The binder covers one face of a small, mostly β-stranded domain, where an exposed strand edge lies beside greasy side chains from neighbouring strands and a helix. The target is the DUF306 domain-containing protein from Lawsonella, and the binder is a 65-residue minibinder. Everything here is computed, not measured: a model predicts each interface and scores how binding should change.

Target sequence: MKRFPIRTLRAPLAGALALIASTALSTGIASACLPQPTPIIEGINWHYLSPDGGHLKLENGKVSGSDSCNLVFGNYTITRSPAGNVLTFGPIATTSRYCSQGQATQQAFTALFSRPNGYKVVTLPGGEQHLSLYLAGTKGVLSTNTMVFSNRNTHPEKH

Starting binder: QDDDEPGRLRIRIISPDDPDDPETQKEAKEVAKEFLEVNRKKFPGRKATATLEEAGKSKEVRISQ

Computed backbone of the complex, before any changes:
């Protein structure tokens, strides 16, 4: 149908080097010039890597889970931008219980829900996946506000 | 837990949008209603009051259950 933008994302043939080379080696040099594949984060129950726990699942535009103390539920959107894909939450409904433990975790989730988030997924040896959520535009630079989740339950609540 | 206490369930709505905007209030009401539906087994028959919060502002949004 359209033949004009041969460098568009819809023309993967011309981008075989542009797309596949970056995924094969991840050397950083070639990857700097290539769009990165969008990791799949929906349909997975993501467990926050914190002693307090917490988890989120994203599915069909809805997020559900817990900030360790309170249930959370609400909307999300994933939007594409020149800096990469951005995960934005809101509105998010939570219960309002007080828990004497996990207040830093609750504050982290509140911040996560109030900001645009860049994300990336890393697959570890053995197949475990980690999702990092960070302030969009910072390219995943670690900070006190970066949250890391696992696709495996590292804090089983019922035992 | 809150199931054992009298009164309405308090739901907090976190949104980056202006709580005085009617579209923001409509979306918050919809999400709060969905919250109650998804968690019906935990809060059977509970009525709820939602508070929409943004940047030091808040607006109560009534939910009929």
């Amino acid at each position: 149908m359209k033949r004009f933008p041969i460098r568009t994302l819809r023309a993967p043939l011309a981008g075989a080097l542009a797309l596949i080379a970056s995924t094969a080696l991840s050397t950083g040099i070639a990857s700097a010039c290539l769009p990165q594949p969008t990791p799949i984060i929906e349909g997975i129950n993501w467990h926050y890597l914190s002693p307090d726990g917490g988890h989120l699942k994203l599915e069909n535009g809805k997020v559900s889970g817990s900030d360790s103390c309170n249930l959370v539920f609400g909307n999300y959107t994933i939007t594409r931008s020149p800096a990469g894909n951005v995960l934005t939450f809101g509105p998010i409904a939570t219960t309002s219980r007080y828990c004497s433990q996990g207040q830093a975790t609750q504050q982290a989730f509140t911040a996560l829900f109030s900001r645009p988030n860049g994300y990336k997924v890393v697959t570890l040896p053995g197949g475990e996946q980690h999702l990092s959520l960070y302030l969009a535009g910072t390219k995943g630079v670690l900070s006190t506000n970066t949250m890391v989740f696992s696709n495996r339950n590292t804090h089983p609540e019922k035992h | 837990q809150d199931d054992d206490e009298p009164g309405r369930l308090r739901i907090r709505i976190i949104s980056p949008d202006d709580p005085d905007d009617p579209e923001t209030q409509k979306e918050a009401k919809e999400v709060a209603k969905e919250f109650l539906e998804v968690n019906r087994k935990k809060f059977p028959g509970r009525k709820a009051t939602a508070t929409l919060e943004e940047a030091g502002k808040s607006k109560e949004v009534r939910i009929s259950q």

Two parts of the binder do most of the work. Its first strand runs along the target segment from I92 to S96, with backbone hydrogen bonds from binder residues R10, R12 and I14. Between them, I11 and I13 pack on target A93, while the side chain of I14 reaches T110 and F113 on the target helix. The binder's first helix lies over a second patch. There F35 sits among target residues L71, F73, A93 and T95, V38 packs on F73, and E34 forms a salt bridge with K62. E27 and V31 lean on P91, and K42 and F43 cover L71 at the far end.

The first step combines three mutations, R12N on the strand, F35Y on the helix and F43L in the loop after it. The triple mutant scores far below the starting design, which remains the current lead. N12 keeps the backbone pairing with target T94 and adds a hydrogen bond to S96, so that contact is not what goes missing. Y35 still touches F73 and A93 but loses L71 and T95, and L43 loses its hold on the same two residues. K42 also comes away from L71. A likely reason is the lost hydrophobic cover around L71, though the three mutations cannot be separated.

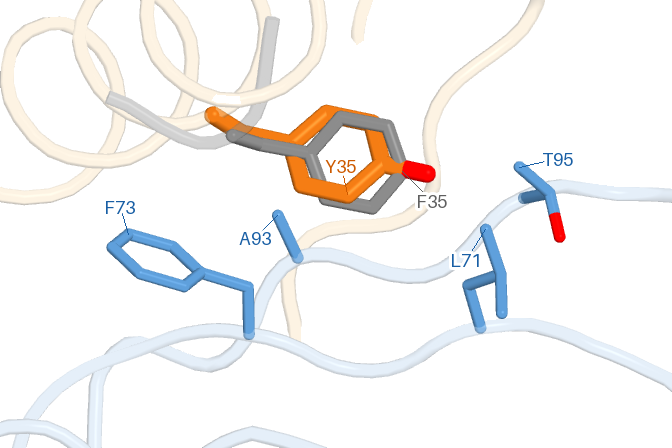
F35Y on the binder, with the old side chain in gray, the new one in orange and target residues L71, F73, A93 and T95 in blue. Each close-up shows one of several predicted models, with close polar atoms joined by dashes; some don't hold up in repeat predictions, and the text doesn't count them.

Step two pairs A28G with K42E, both on the binder's first helix. Predicted binding is essentially unchanged, and the current lead stays. A28 makes only a marginal contact with target P91, and glycine makes none. K42 packs on L71 through its side chain, whereas E42 has no lasting contact. The model seems to put little value on either touch, at least in this pairing.

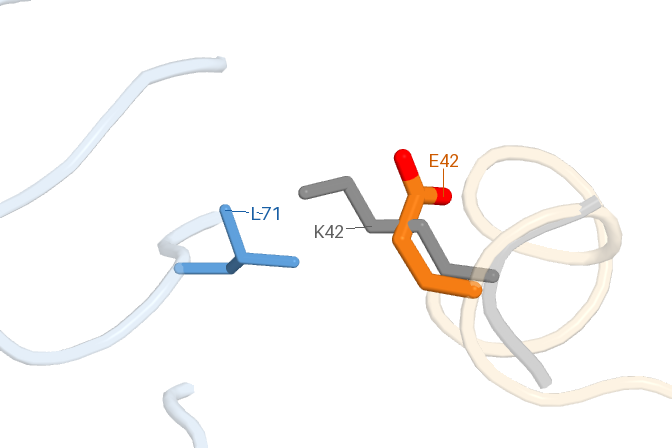
K42E on the binder, beside target residue L71.

In step three, R10Y and I14H change the strand while F35Y returns on the helix. The modelled interaction gets much weaker, and the starting design is kept. The model cannot place any of the three new side chains with confidence, so their contacts cannot be read. What is at stake is clear from the lead: the backbone bond of R10 to S96, the packing of I14 on T110 and F113, and the hydrophobic seat of F35. Putting a polar histidine where isoleucine met F113 is one plausible cost, but the blame cannot be divided.

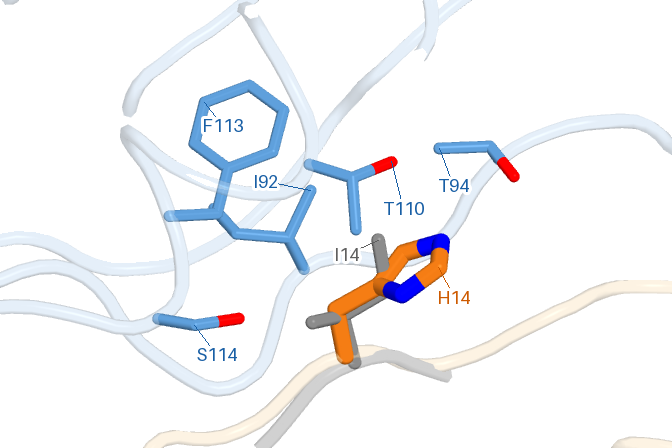
I14H on the binder, near target residues I92, T94, T110, F113 and S114.

Step four brings D2P in the loose N-terminal segment, K42R at the end of the helix and F43Y just beyond it. The combination is predicted to bind about as well as the current lead, which is not replaced. Residue 2 touches nothing on the target before or after. R42 packs on L71 as lysine did, and Y43 keeps T95 but gives up L71. V31 picks up A93. Tyrosine keeps the aromatic ring, which may be why the swap at 43 is tolerated here.

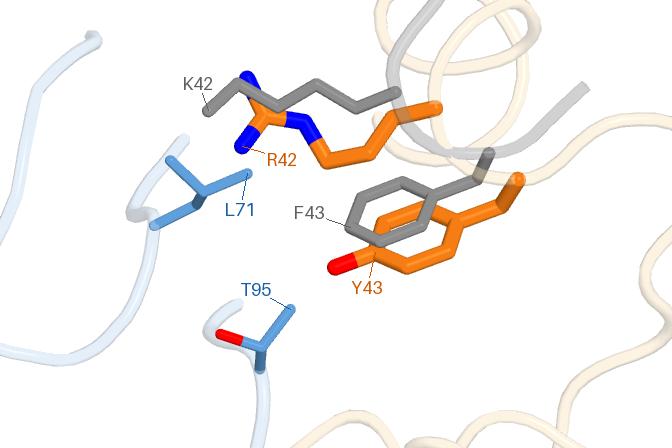
F43Y and K42R on the binder, with target residues L71 and T95.

Step five consists of P16K in the loop after the first strand, E27R on the helix and K42R again. This one scores above the current lead and takes its place, so all three mutations are carried forward. K16 packs on target T88, where proline only grazed F89. E27 rested on P91; R27 still does, and its side chain also hydrogen-bonds to the backbone of G90. R42 keeps the contact with L71, and V31 now reaches A93. The longer, hydrogen-bonding arginine at 27 is an attractive explanation, but P16K could matter as much.

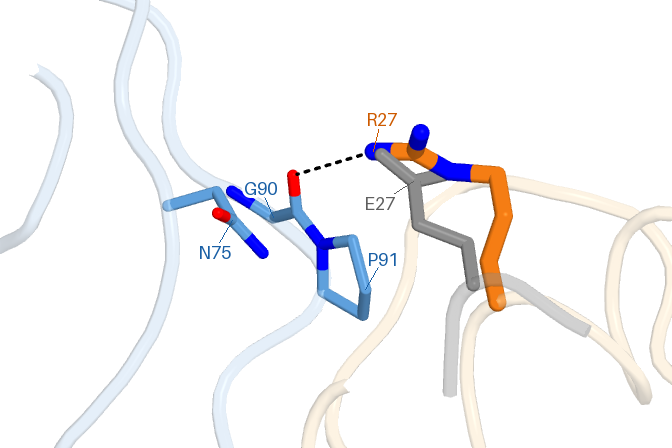
E27R on the binder, close to target residues N75, G90 and P91.

Step six is a single mutation, I11L, in the middle of the binder's first strand. The modelled interaction gets stronger, and the L11 design becomes the current lead. The isoleucine packed on A93; the leucine packs on T95 instead. Both side chains are hydrophobic and of equal size, so trading one contact for another does not by itself explain the gain. Because nothing else changed, though, the gain belongs to this mutation.

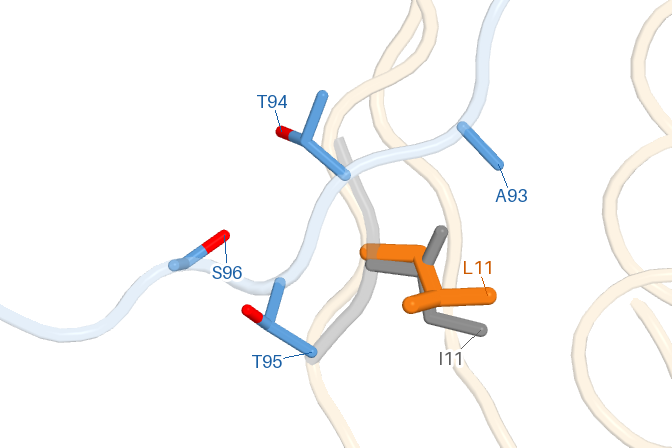
I11L on the binder, facing target residues A93, T94, T95 and S96.

Step seven alters three neighbours on that strand at once: R12S, I13E and I14V. Computed against the current lead, the change is strongly unfavorable, and the lead stands. In the lead, R12 pairs with the backbone of T94 and also reaches T110, I13 packs on A93, and I14 packs on T110 and F113. None of the replacements gets a trustworthy position in the model. A charged glutamate in place of an isoleucine that packs on alanine is a probable penalty, but the two other mutations may add to it.

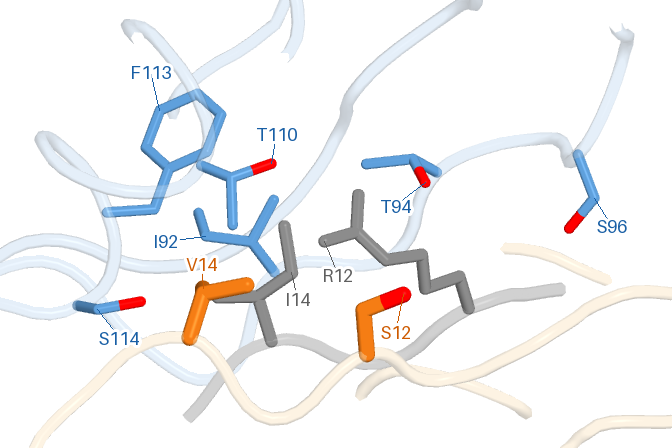
I14V and R12S on the binder, laid onto the earlier design's pose, with target residues I92, T94, S96, T110, F113 and S114.

Step eight joins two helix mutations, R27G and F35T. Predicted binding is reduced, and the current lead is retained. G27 has no side chain to reach the G90 backbone and only brushes P91. T35 keeps F73 but loses L71, A93 and T95, and V31 also lets go of A93. Threonine is smaller and more polar than phenylalanine, so it probably fills the pocket poorly, though the loss at 27 may contribute too.

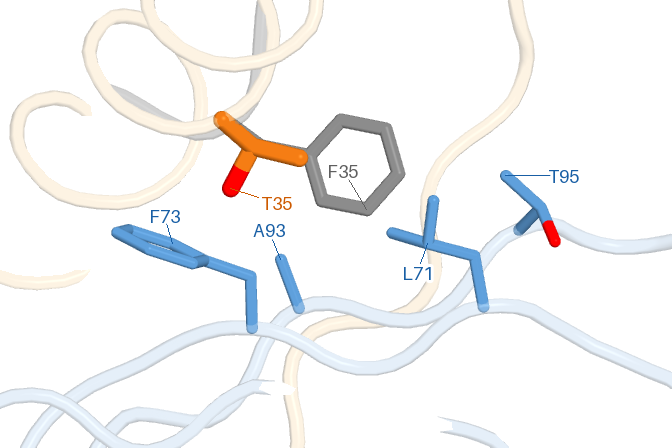
F35T on the binder, among target residues L71, F73, A93 and T95.

Step nine changes only the first residue of the binder, Q1G. It makes no real difference to predicted binding, and the current lead carries on without it. Neither glutamine nor glycine has a lasting contact with the target, which fits the flat result.

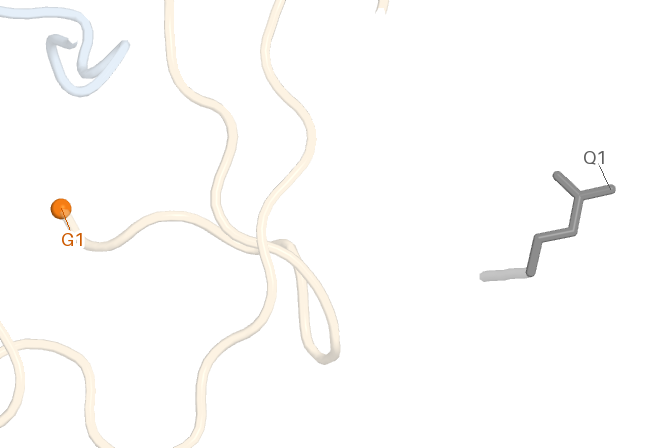
Q1G at the binder's N-terminus, with the old binder laid onto the new pose and no target residue close enough to be drawn.

Step ten sets I14T on the strand beside R27E and V31F on the helix. This triple mutant is predicted to bind much worse, so the current lead holds. T14 keeps its backbone bond to I92 but no longer packs on T110 and F113. E27 loses both P91 and the G90 backbone. F31, by contrast, touches more of the target than valine did, adding G74 and I92 to F73, P91 and A93. Meanwhile F35 drops L71 and A93, and R12 loses its bond to T110. The bulky ring at 31 may be crowding its neighbours, but three mutations are mixed here. Extra contacts at one position clearly do not rescue the whole.

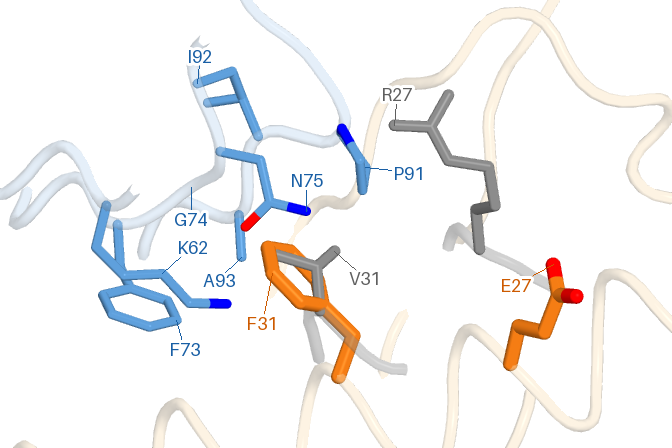
V31F and R27E on the binder, with target residues K62, F73, G74, N75, P91, I92 and A93.

Step eleven returns to position 11 with a single mutation, L11N. The modelled interaction becomes far weaker, and leucine stays in the current lead. L11 packs on T95, while N11 merely skims T94, T95 and S96. The damage spreads: R12 loses its bond to T110, V31 loses A93 and V38 loses F73, against one new contact between F35 and T94. Asparagine is polar and cannot replace leucine's hydrophobic packing, a likely cause, and here the effect is isolated.

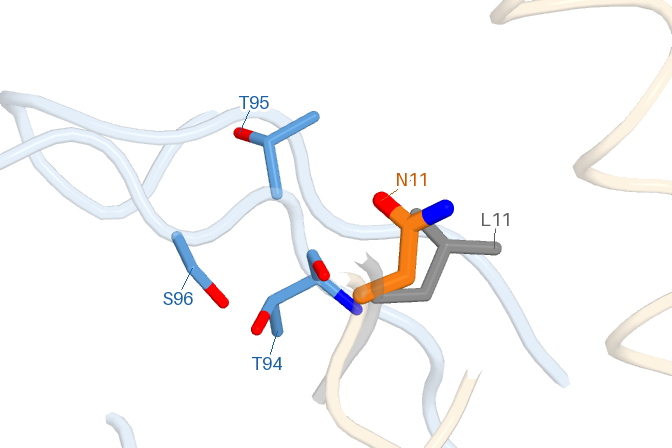
L11N on the binder, next to target residues T94, T95 and S96.

Step twelve groups K16L in the loop with R27T and V38L on the helix. It scores below the current lead, which is unchanged. L16 actually gains contacts, packing on S114 and R115 where lysine only grazed T88. L38 still packs on F73. T27 keeps P91 but loses the hydrogen bond to the G90 backbone, and V31 again drops A93. The shorter side chain at 27 is a reasonable suspect, not a proven one.

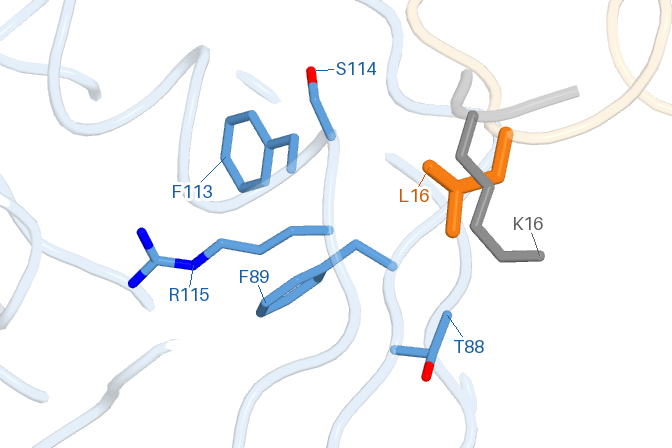
K16L on the binder, around target residues T88, F89, F113, S114 and R115.

Step thirteen includes I13A and S15Q on the strand, plus R42S at the end of the helix. The computed effect is heavily unfavorable, and the current lead remains. A13 gives up its packing on A93 for a faint touch on I92. Q15 stays on P91 as serine did, but S42 no longer reaches L71. R27, though not mutated, loses both of its contacts. Alanine's smaller hydrophobic surface may be part of the cost, in a share that cannot be fixed.

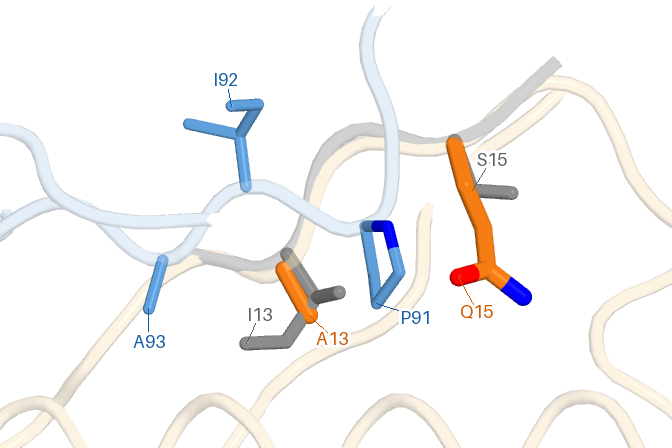
I13A and S15Q on the binder, near target residues P91, I92 and A93.

Step fourteen couples V31A on the helix with E54H on the binder's second strand. Predicted binding is improved, and both mutations enter the current lead. V31 packed on F73, P91 and A93; A31 keeps only P91. H54 just reaches S114, where glutamate touched nothing. Elsewhere K16 gains S114 and E34 adds packing on K62, while S15 leaves P91. The smaller alanine may let the helix settle better, but E54H could share the credit.

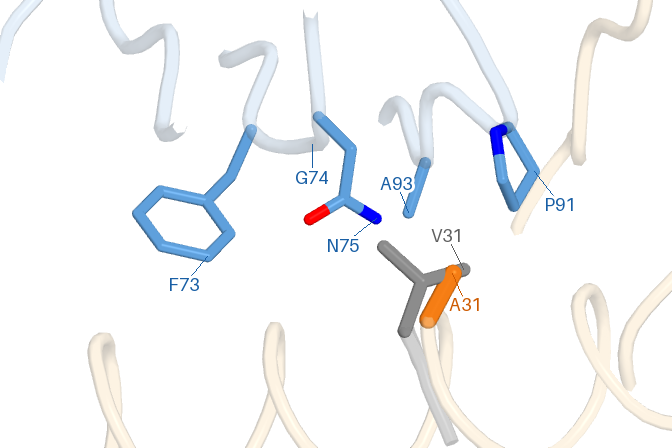
V31A on the binder, with target residues F73, G74, N75, P91 and A93.

Step fifteen touches both ends of the chain, with D4T and Q65N. Predicted binding is unchanged, and the current lead is kept. Neither position contacts the target before or after, so there is little for the model to reward or punish.

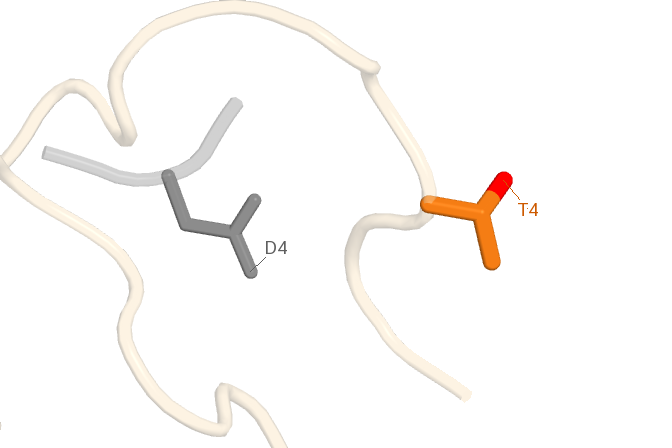
D4T near the binder's N-terminus, with the old binder laid onto the new pose and no target residue close enough to be drawn.

Step sixteen unites R10N on the strand with F35M and R42V on the helix. The result scores far below the current lead, which survives intact. N10 keeps both backbone bonds to S96. M35 touches more residues than before, gaining V72 and T94 while losing only T95. V42 loses L71, and E34 loses its packing on K62. The contacts alone do not explain so large a drop; the missing aromatic ring at 35 is one possibility.

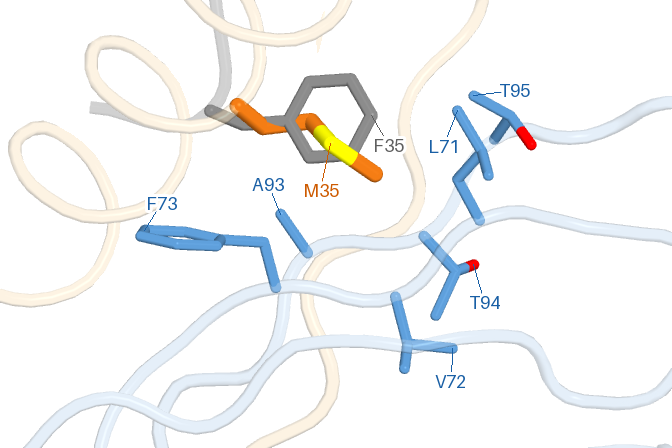
F35M on the binder, among target residues L71, V72, F73, A93, T94 and T95.

The best design is therefore the lead set at step fourteen, carrying I11L, P16K, E27R, V31A, K42R and E54H. It is predicted to bind far better than the starting design.

Final binder: QDDDEPGRLRLRIISKDDPDDPETQKRAKEAAKEFLEVNRKRFPGRKATATLEHAGKSKEVRISQ

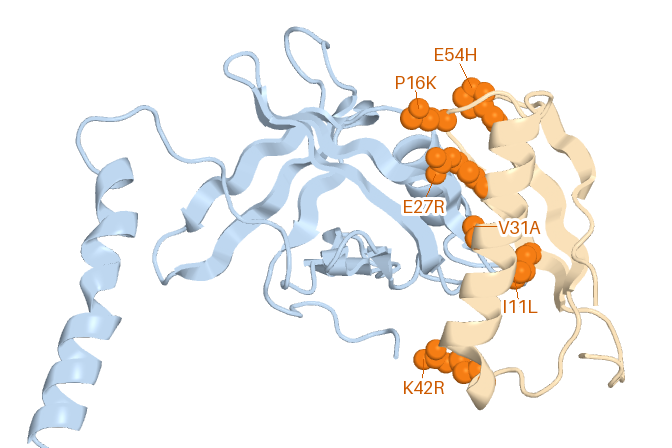
The whole final complex, target in pale blue and binder in pale orange, with the side chains that differ from the start as orange spheres.

What this target wants, as far as the predictions show, is a binder strand paired with the segment from I92 to S96 and a helix that buries the patch around F73. The clearest lesson is at binder position 11, tested alone both times: a hydrophobic side chain is favored, leucine over isoleucine, and polar asparagine is strongly disfavored. Isoleucine at 13 and 14, facing A93 and the T110 and F113 pair, also looks worth keeping, since every design that replaced either scored far worse, always with other mutations present. The same caution applies to R10 and R12.

On the helix, phenylalanine at 35 is the safest choice. Tyrosine, threonine and methionine all appeared in weaker designs, though never alone. Arginine at 27 is favored beside P91 and G90, and a small residue at 31 seems to suit the same area, both with shared credit. E34 offers a negative charge to K62 and was never changed. An aromatic residue at 43 appears sensible, while position 42 tolerated lysine, arginine and even glutamate. The chain ends hardly matter. The predictions advise against polar or charged residues in the strand's hydrophobic positions, and against judging a mutation by its number of contacts: F31 and M35 both touched more of the target in designs that scored far worse.